# Mutating a nanobody against a Lactiplantibacillus plantarum tail assembly chaperone

Target chaperone: MENLMIDGTTCTPKLNYAFANQVKKELSEKGRDGFDVLVDGLLDEDPDQIVNAYYYALAYFKRSQPSRDKVVEALEDTIFADDDKTNAAYSDIMQSLHADNFLARKLTSFVKGYNKIMDIMQKK

Starting nanobody: QVQLQESGGGLVQPGGSLRLSCAASGSNILFSIMGWYRQPPGKQREWVATILLDFLISYADSVKGRFAISRDNAKNTVYLQMNDLKPEDTAVYYCNAHKRGQNSWGQGTQVTVSS

The site was mostly helical, spanning target L42 to E45, Y90 to H98 and L107 to K123. It combined hydrophobic residues such as L43, M94, V111 and M118 with acidic D44 and E45 and polar N115 and Q122. All three binder CDR loops and part of the framework touched it.

All structures were computed, and every statement about binding rests on a prediction for the interface, not a measurement. Mutations were made only in the binder, and numbering is sequential along each chain.

## Trial 1: R100K

Binder R100, in CDR3, rested against target D44, close to the like charge of target R32. The mutant was expected to be a stronger binder and was carried forward. K100 kept the D44 contact and added a backbone hydrogen bond to it. That bond, and less repulsion from R32, probably helped.

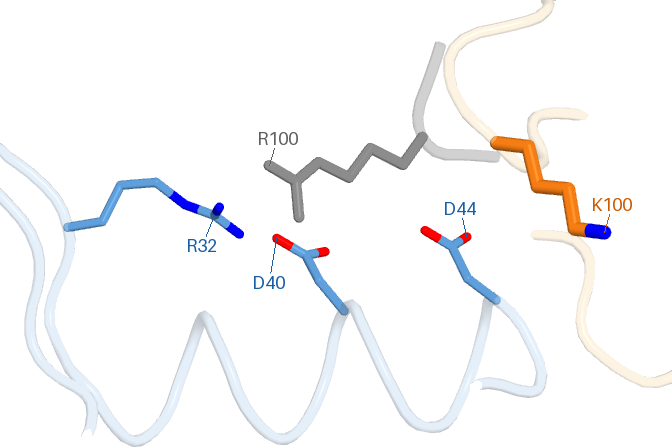
R100K, with the old side chain gray, the new one orange, and target R32, D40 and D44 blue. In every panel, a dashed line is a polar contact in that particular model; a bond that most other predictions lack is treated as absent in the text.

## Trial 2: I33L

In CDR1, I33 lay against target Y114. Leucine was expected to make a much weaker binder than the best design so far and was dropped. It still touched Y114, but binder S58 lost its hydrogen bond to target N115, suggesting that the altered shape shifted the fit.

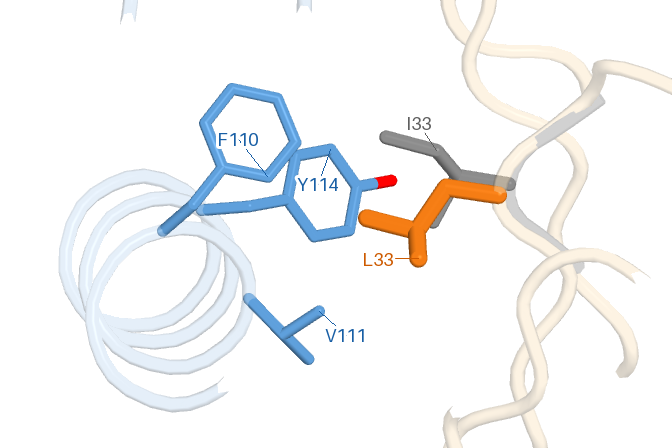
I33L beside target F110, V111 and Y114.

## Trial 3: L53N/S58K

In CDR2, L53 touched target M94 and S58 hydrogen-bonded to target N115. A much weaker binder was predicted, and neither mutation was kept. No reliable pose emerged, so contacts could not explain the result.

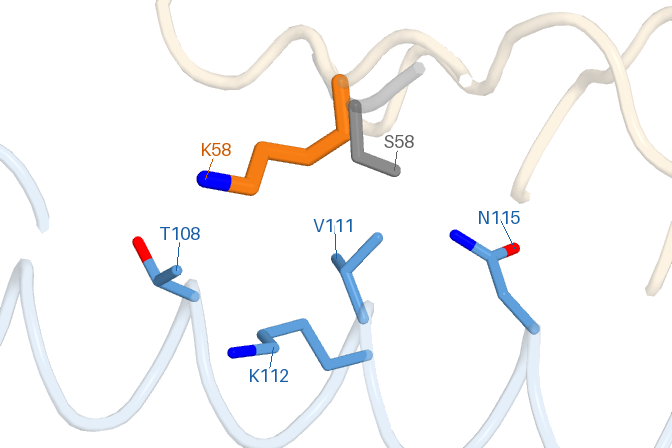
S58K near target V111, K112 and N115.

## Trial 4: I33A/L56S

Binder I33 contacted target Y114, while L56 in CDR2 covered target L107 and V111. The pair was discarded, as it was expected to bind much more weakly. A33 still met Y114 and S56 hydrogen-bonded to target H98, but binder F55 left target M94 and Q95. Reduced hydrophobic packing was a plausible cause, though neither mutation was isolated.

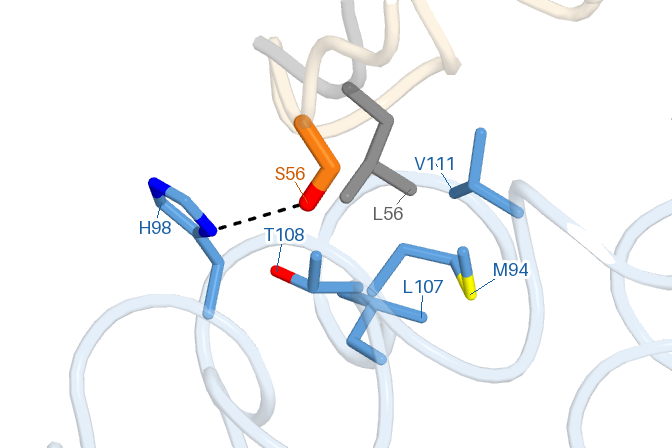
L56S with target H98, L107 and V111.

## Trial 5: T50A

T50, in CDR2, touched target V111 and hydrogen-bonded to target N115. With alanine, the design was expected to be a far weaker binder, so threonine stayed. A50 only grazed N115 and had no hydroxyl to bond with it, which likely contributed.

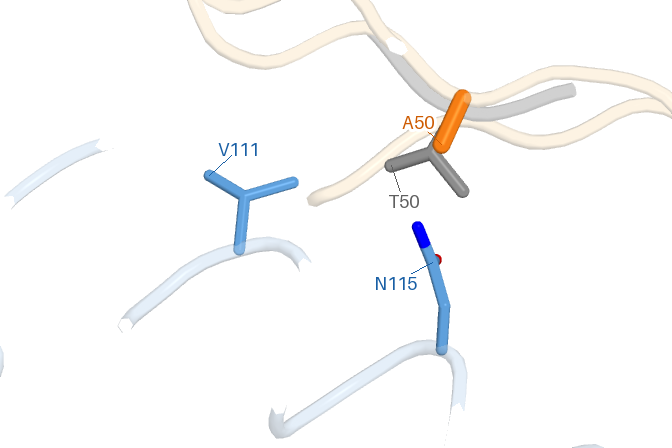
T50A facing target V111 and N115.

## Trial 6: L53G/S58D

Binder L53 met target M94, and S58 hydrogen-bonded to target N115. This variant was expected to be a weaker binder and was set aside. D58 kept the bond and added a salt bridge to target K112, while G53 made no consistent contact. Lost packing or a looser loop may have outweighed the new charge pair.

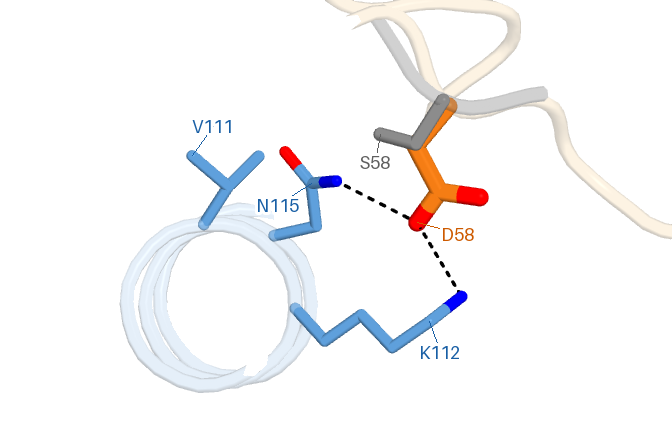
S58D beside target V111, K112 and N115.

## Trial 7: L53F

The binder's L53 sat against target M94. Predicted binding was about the same with phenylalanine, and leucine was retained. F53 preserved the M94 contact and also reached target L43 and S91. There seemed to be room for a ring, but little benefit from it.

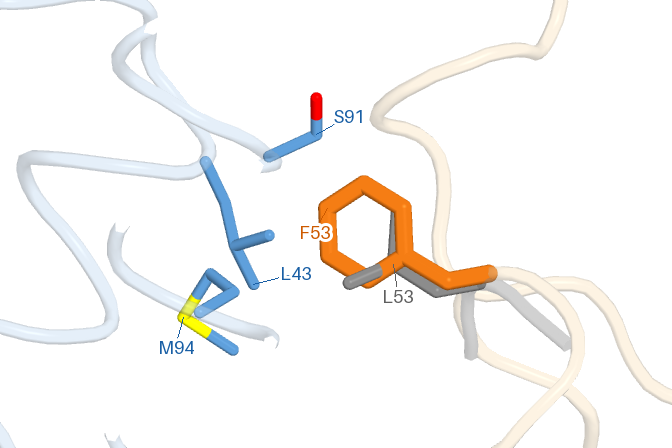
L53F among target L43, S91 and M94.

## Trial 8: L53N/L56K

Between them, these CDR2 leucines covered target M94, L107 and V111. The double mutant was expected to be a much weaker binder and went no further. Its pose was too uncertain to interpret, although polar side chains would plausibly suit this hydrophobic patch poorly.

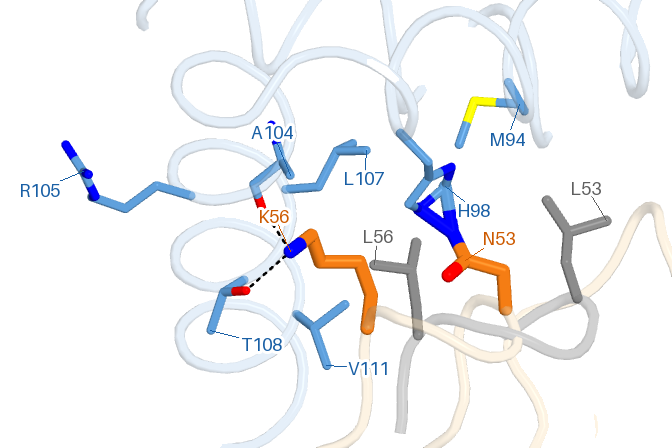
L53N/L56K near target M94, H98, L107 and V111.

## Trial 9: L53I

Binder L53, in contact with target M94, was exchanged for its isomer. The prediction was for a far weaker binder, so leucine remained. I53 lost M94 and only brushed target L43, while binder N96 and N103 gained hydrogen bonds to target Y114. Branching nearer the backbone may have steered the side chain away from M94.

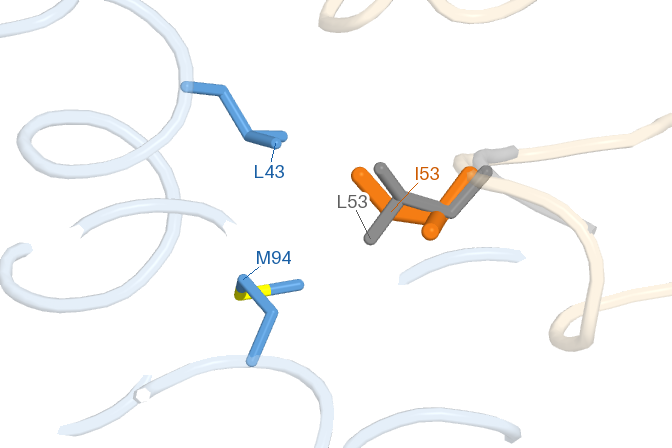
L53I with target L43 and M94.

## Trial 10: L30F/N103L

L30 in CDR1 had no stable partner, and N103 in CDR3 touched target M118. Together the mutations were expected to give a stronger binder, which became the best design so far. F30 reached target S91, and L103 lay against M118. Either added surface or a better hydrophobic match could have helped, but this trial did not separate them.

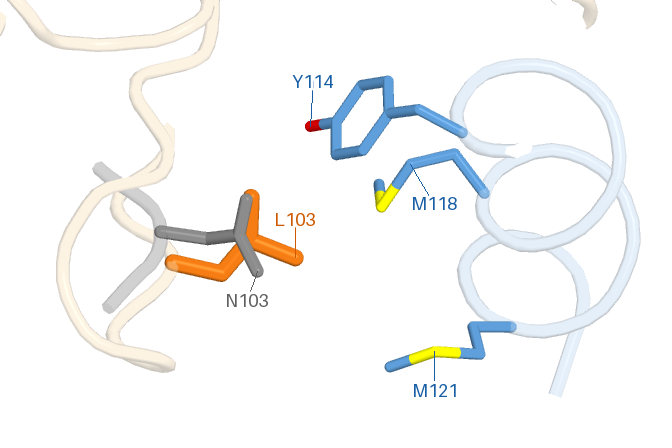
N103L beside target Y114, M118 and M121.

## Trial 11: F31W/L52E

F31 in CDR1 nestled among target L43, E45, Y90 and S91, and L52 in CDR2 also touched L43. Much weaker binding was expected, and the pair was rejected. No dependable pose was found, so crowding by tryptophan and burial of the glutamate's charge remained guesses.

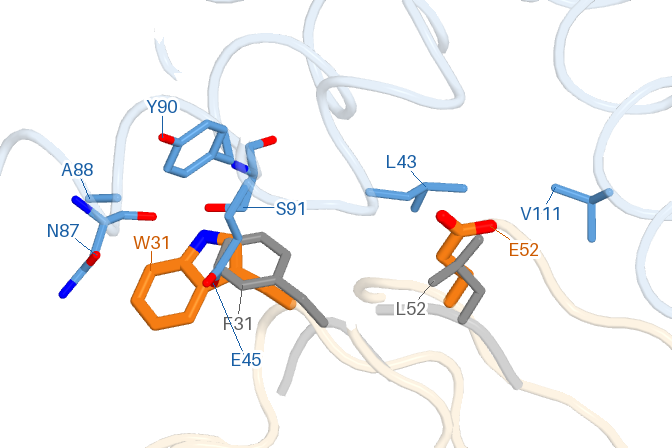
F31W/L52E near target L43, E45, Y90 and S91.

## Trial 12: F31L/I33P

Binder F31 contacted target L43, E45, Y90 and S91, while I33 met target Y114. The variant was expected to bind about equally well and was not adopted. L31 kept all but L43, and P33 still touched Y114. Binder H98 lost its hydrogen bond to Y114, perhaps offset by new packing of binder T50 on Y114 and binder L103 on target M121.

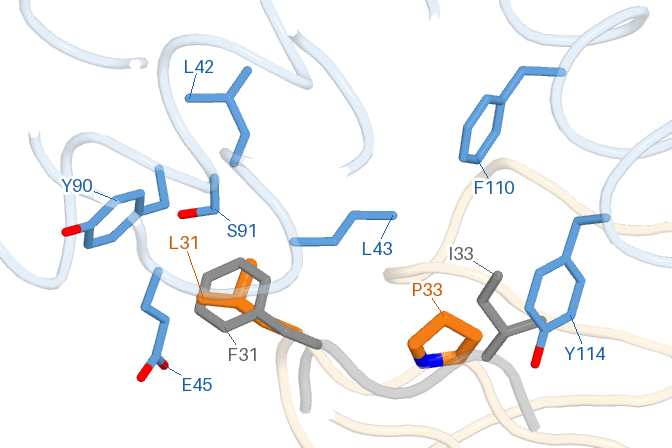
F31L/I33P with target L43, E45, Y90, S91 and Y114.

## Trial 13: I33V

Binder I33, against target Y114, was shortened by one carbon. The result was expected to be a much weaker binder, so isoleucine stayed. V33 still touched Y114, but hydrogen bonds from binder S58 to target N115 and binder H98 to Y114 disappeared. As with leucine, the cost seemed to arise in neighboring contacts, despite a new salt bridge between binder K100 and target D44.

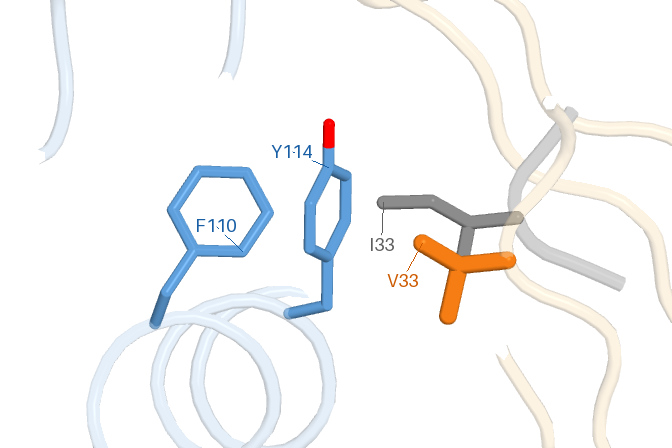
I33V beside target F110 and Y114.

## Trial 14: F31T

The ring of binder F31 lay among target L43, E45, Y90 and S91. Threonine was expected to make a weaker binder and was not kept. T31 touched L43 and hydrogen-bonded to its backbone but lost the other partners. That bond apparently could not replace the broader packing.

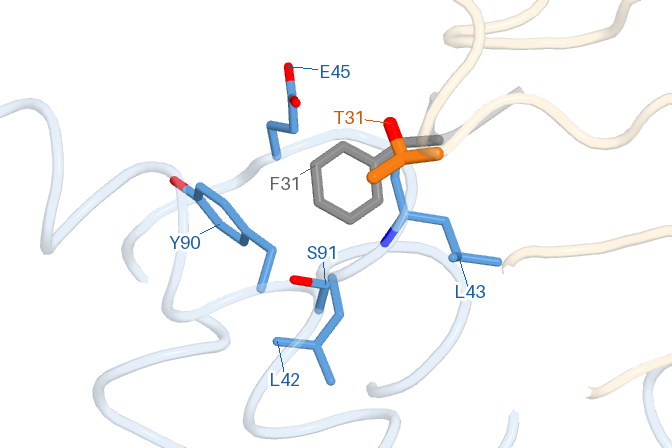
F31T among target L43, E45, Y90 and S91.

## Trial 15: T50H/L52W

In CDR2, T50 hydrogen-bonded to target N115 and L52 touched target L43. Predicted binding fell sharply, and both mutations were dropped. H50 kept the bond and W52 added target F110, but binder F31 lost L43 and binder S58 lost its bond to N115. The extra bulk may have displaced these neighbors.

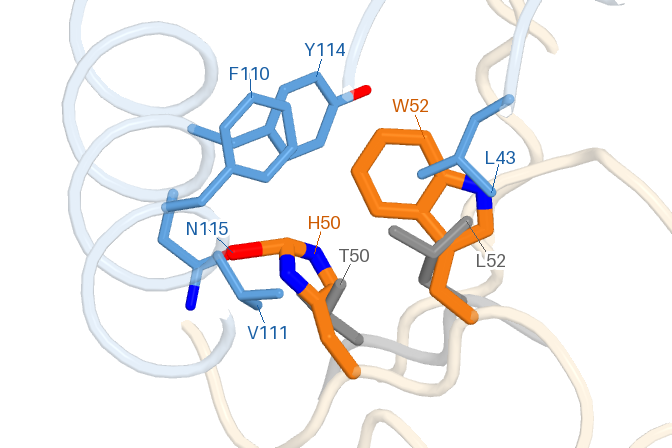
T50H/L52W with target L43, F110, V111 and N115.

## Trial 16: F30L

Binder F30, which touched target S91, was returned to leucine. The reversion was expected to leave binding essentially unchanged, and F30 was retained. L30 again had no steady partner. Because this variant still carried L103, the gain in trial 10 probably came mainly from N103L, which set a nonpolar side chain against target M118.

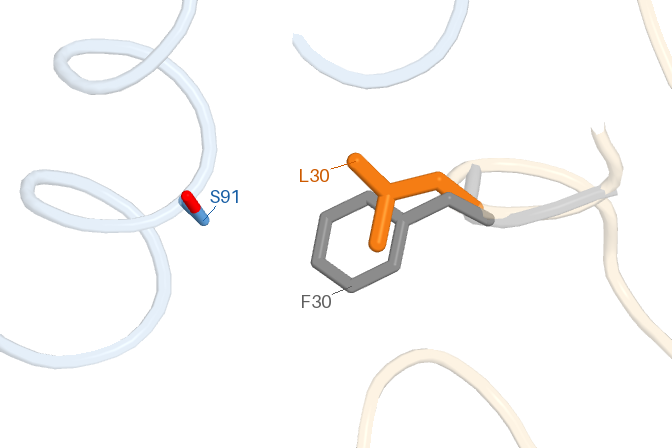
F30L next to target S91.

## Trial 17: I33W/H98I

Binder I33 and H98, the latter in CDR3, both touched target Y114, and the histidine also hydrogen-bonded to it. A weaker binder was expected, so the best design so far stood. W33 spread across target L43, F110, V111 and Y114, while I98 met Y114 and target M118. The lost bond or the ring's bulk may have outweighed the wider contact.

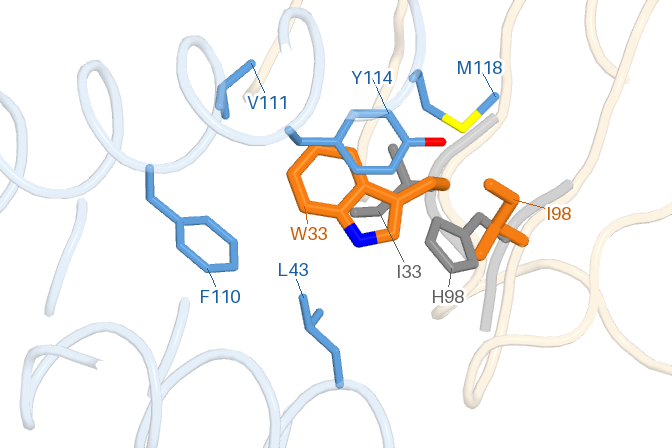
I33W/H98I near target L43, F110, V111, Y114 and M118.

## Trial 18: I33V/T50V

Binder I33 leaned on target Y114, and T50 hydrogen-bonded to target N115. This combination was expected to be a far weaker binder and was discarded. V33 kept Y114, and V50 touched target V111 and N115 without a hydrogen bond. Binder S58 also lost its bond to N115. Since I33V alone had a large predicted cost, the share due to T50V was unclear.

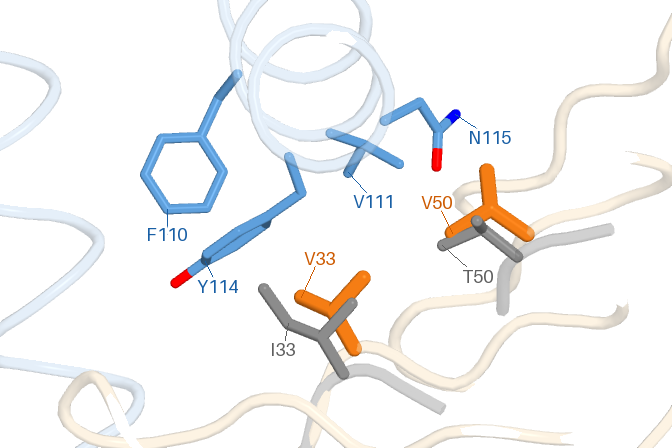
I33V/T50V beside target V111, Y114 and N115.

## The final design and what the target favors

The best design overall carried L30F/R100K/N103L. It was expected to be a much stronger binder than the start, and its interface was modelled with confidence.

Final nanobody: QVQLQESGGGLVQPGGSLRLSCAASGSNIFFSIMGWYRQPPGKQREWVATILLDFLISYADSVKGRFAISRDNAKNTVYLQMNDLKPEDTAVYYCNAHKKGQLSWGQGTQVTVSS

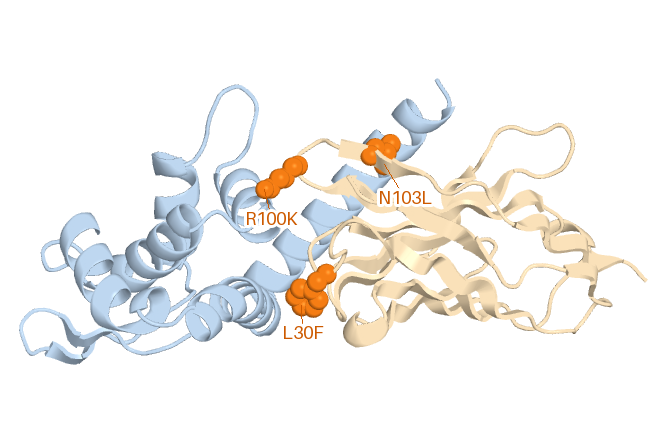
The final complex, with the target pale blue, the binder pale orange and the L30F/R100K/N103L side chains as orange spheres.

In the binder's CDR3, the predictions favored lysine over arginine at 100, beside target D44, and leucine at 103, against target M118. In CDR1, they favored a sizeable hydrophobic residue at 31 and isoleucine at 33, against target Y114, while position 30 accepted leucine or phenylalanine. In CDR2, they favored leucine or phenylalanine at 53 to reach target M94, and threonine at 50, which joined binder S58 in hydrogen-bonding to target N115.

The predictions argued against leucine or valine at 33, threonine at 31, alanine at 50 and isoleucine at 53, although proline at 33 was tolerated alongside F31L. Polar or charged replacements for binder L52, L53 and L56 also fared poorly, but were tested only in paired mutations. Overall, preserving the hydrophobic fit and nearby hydrogen bonds appeared to matter more than adding contacts with larger side chains.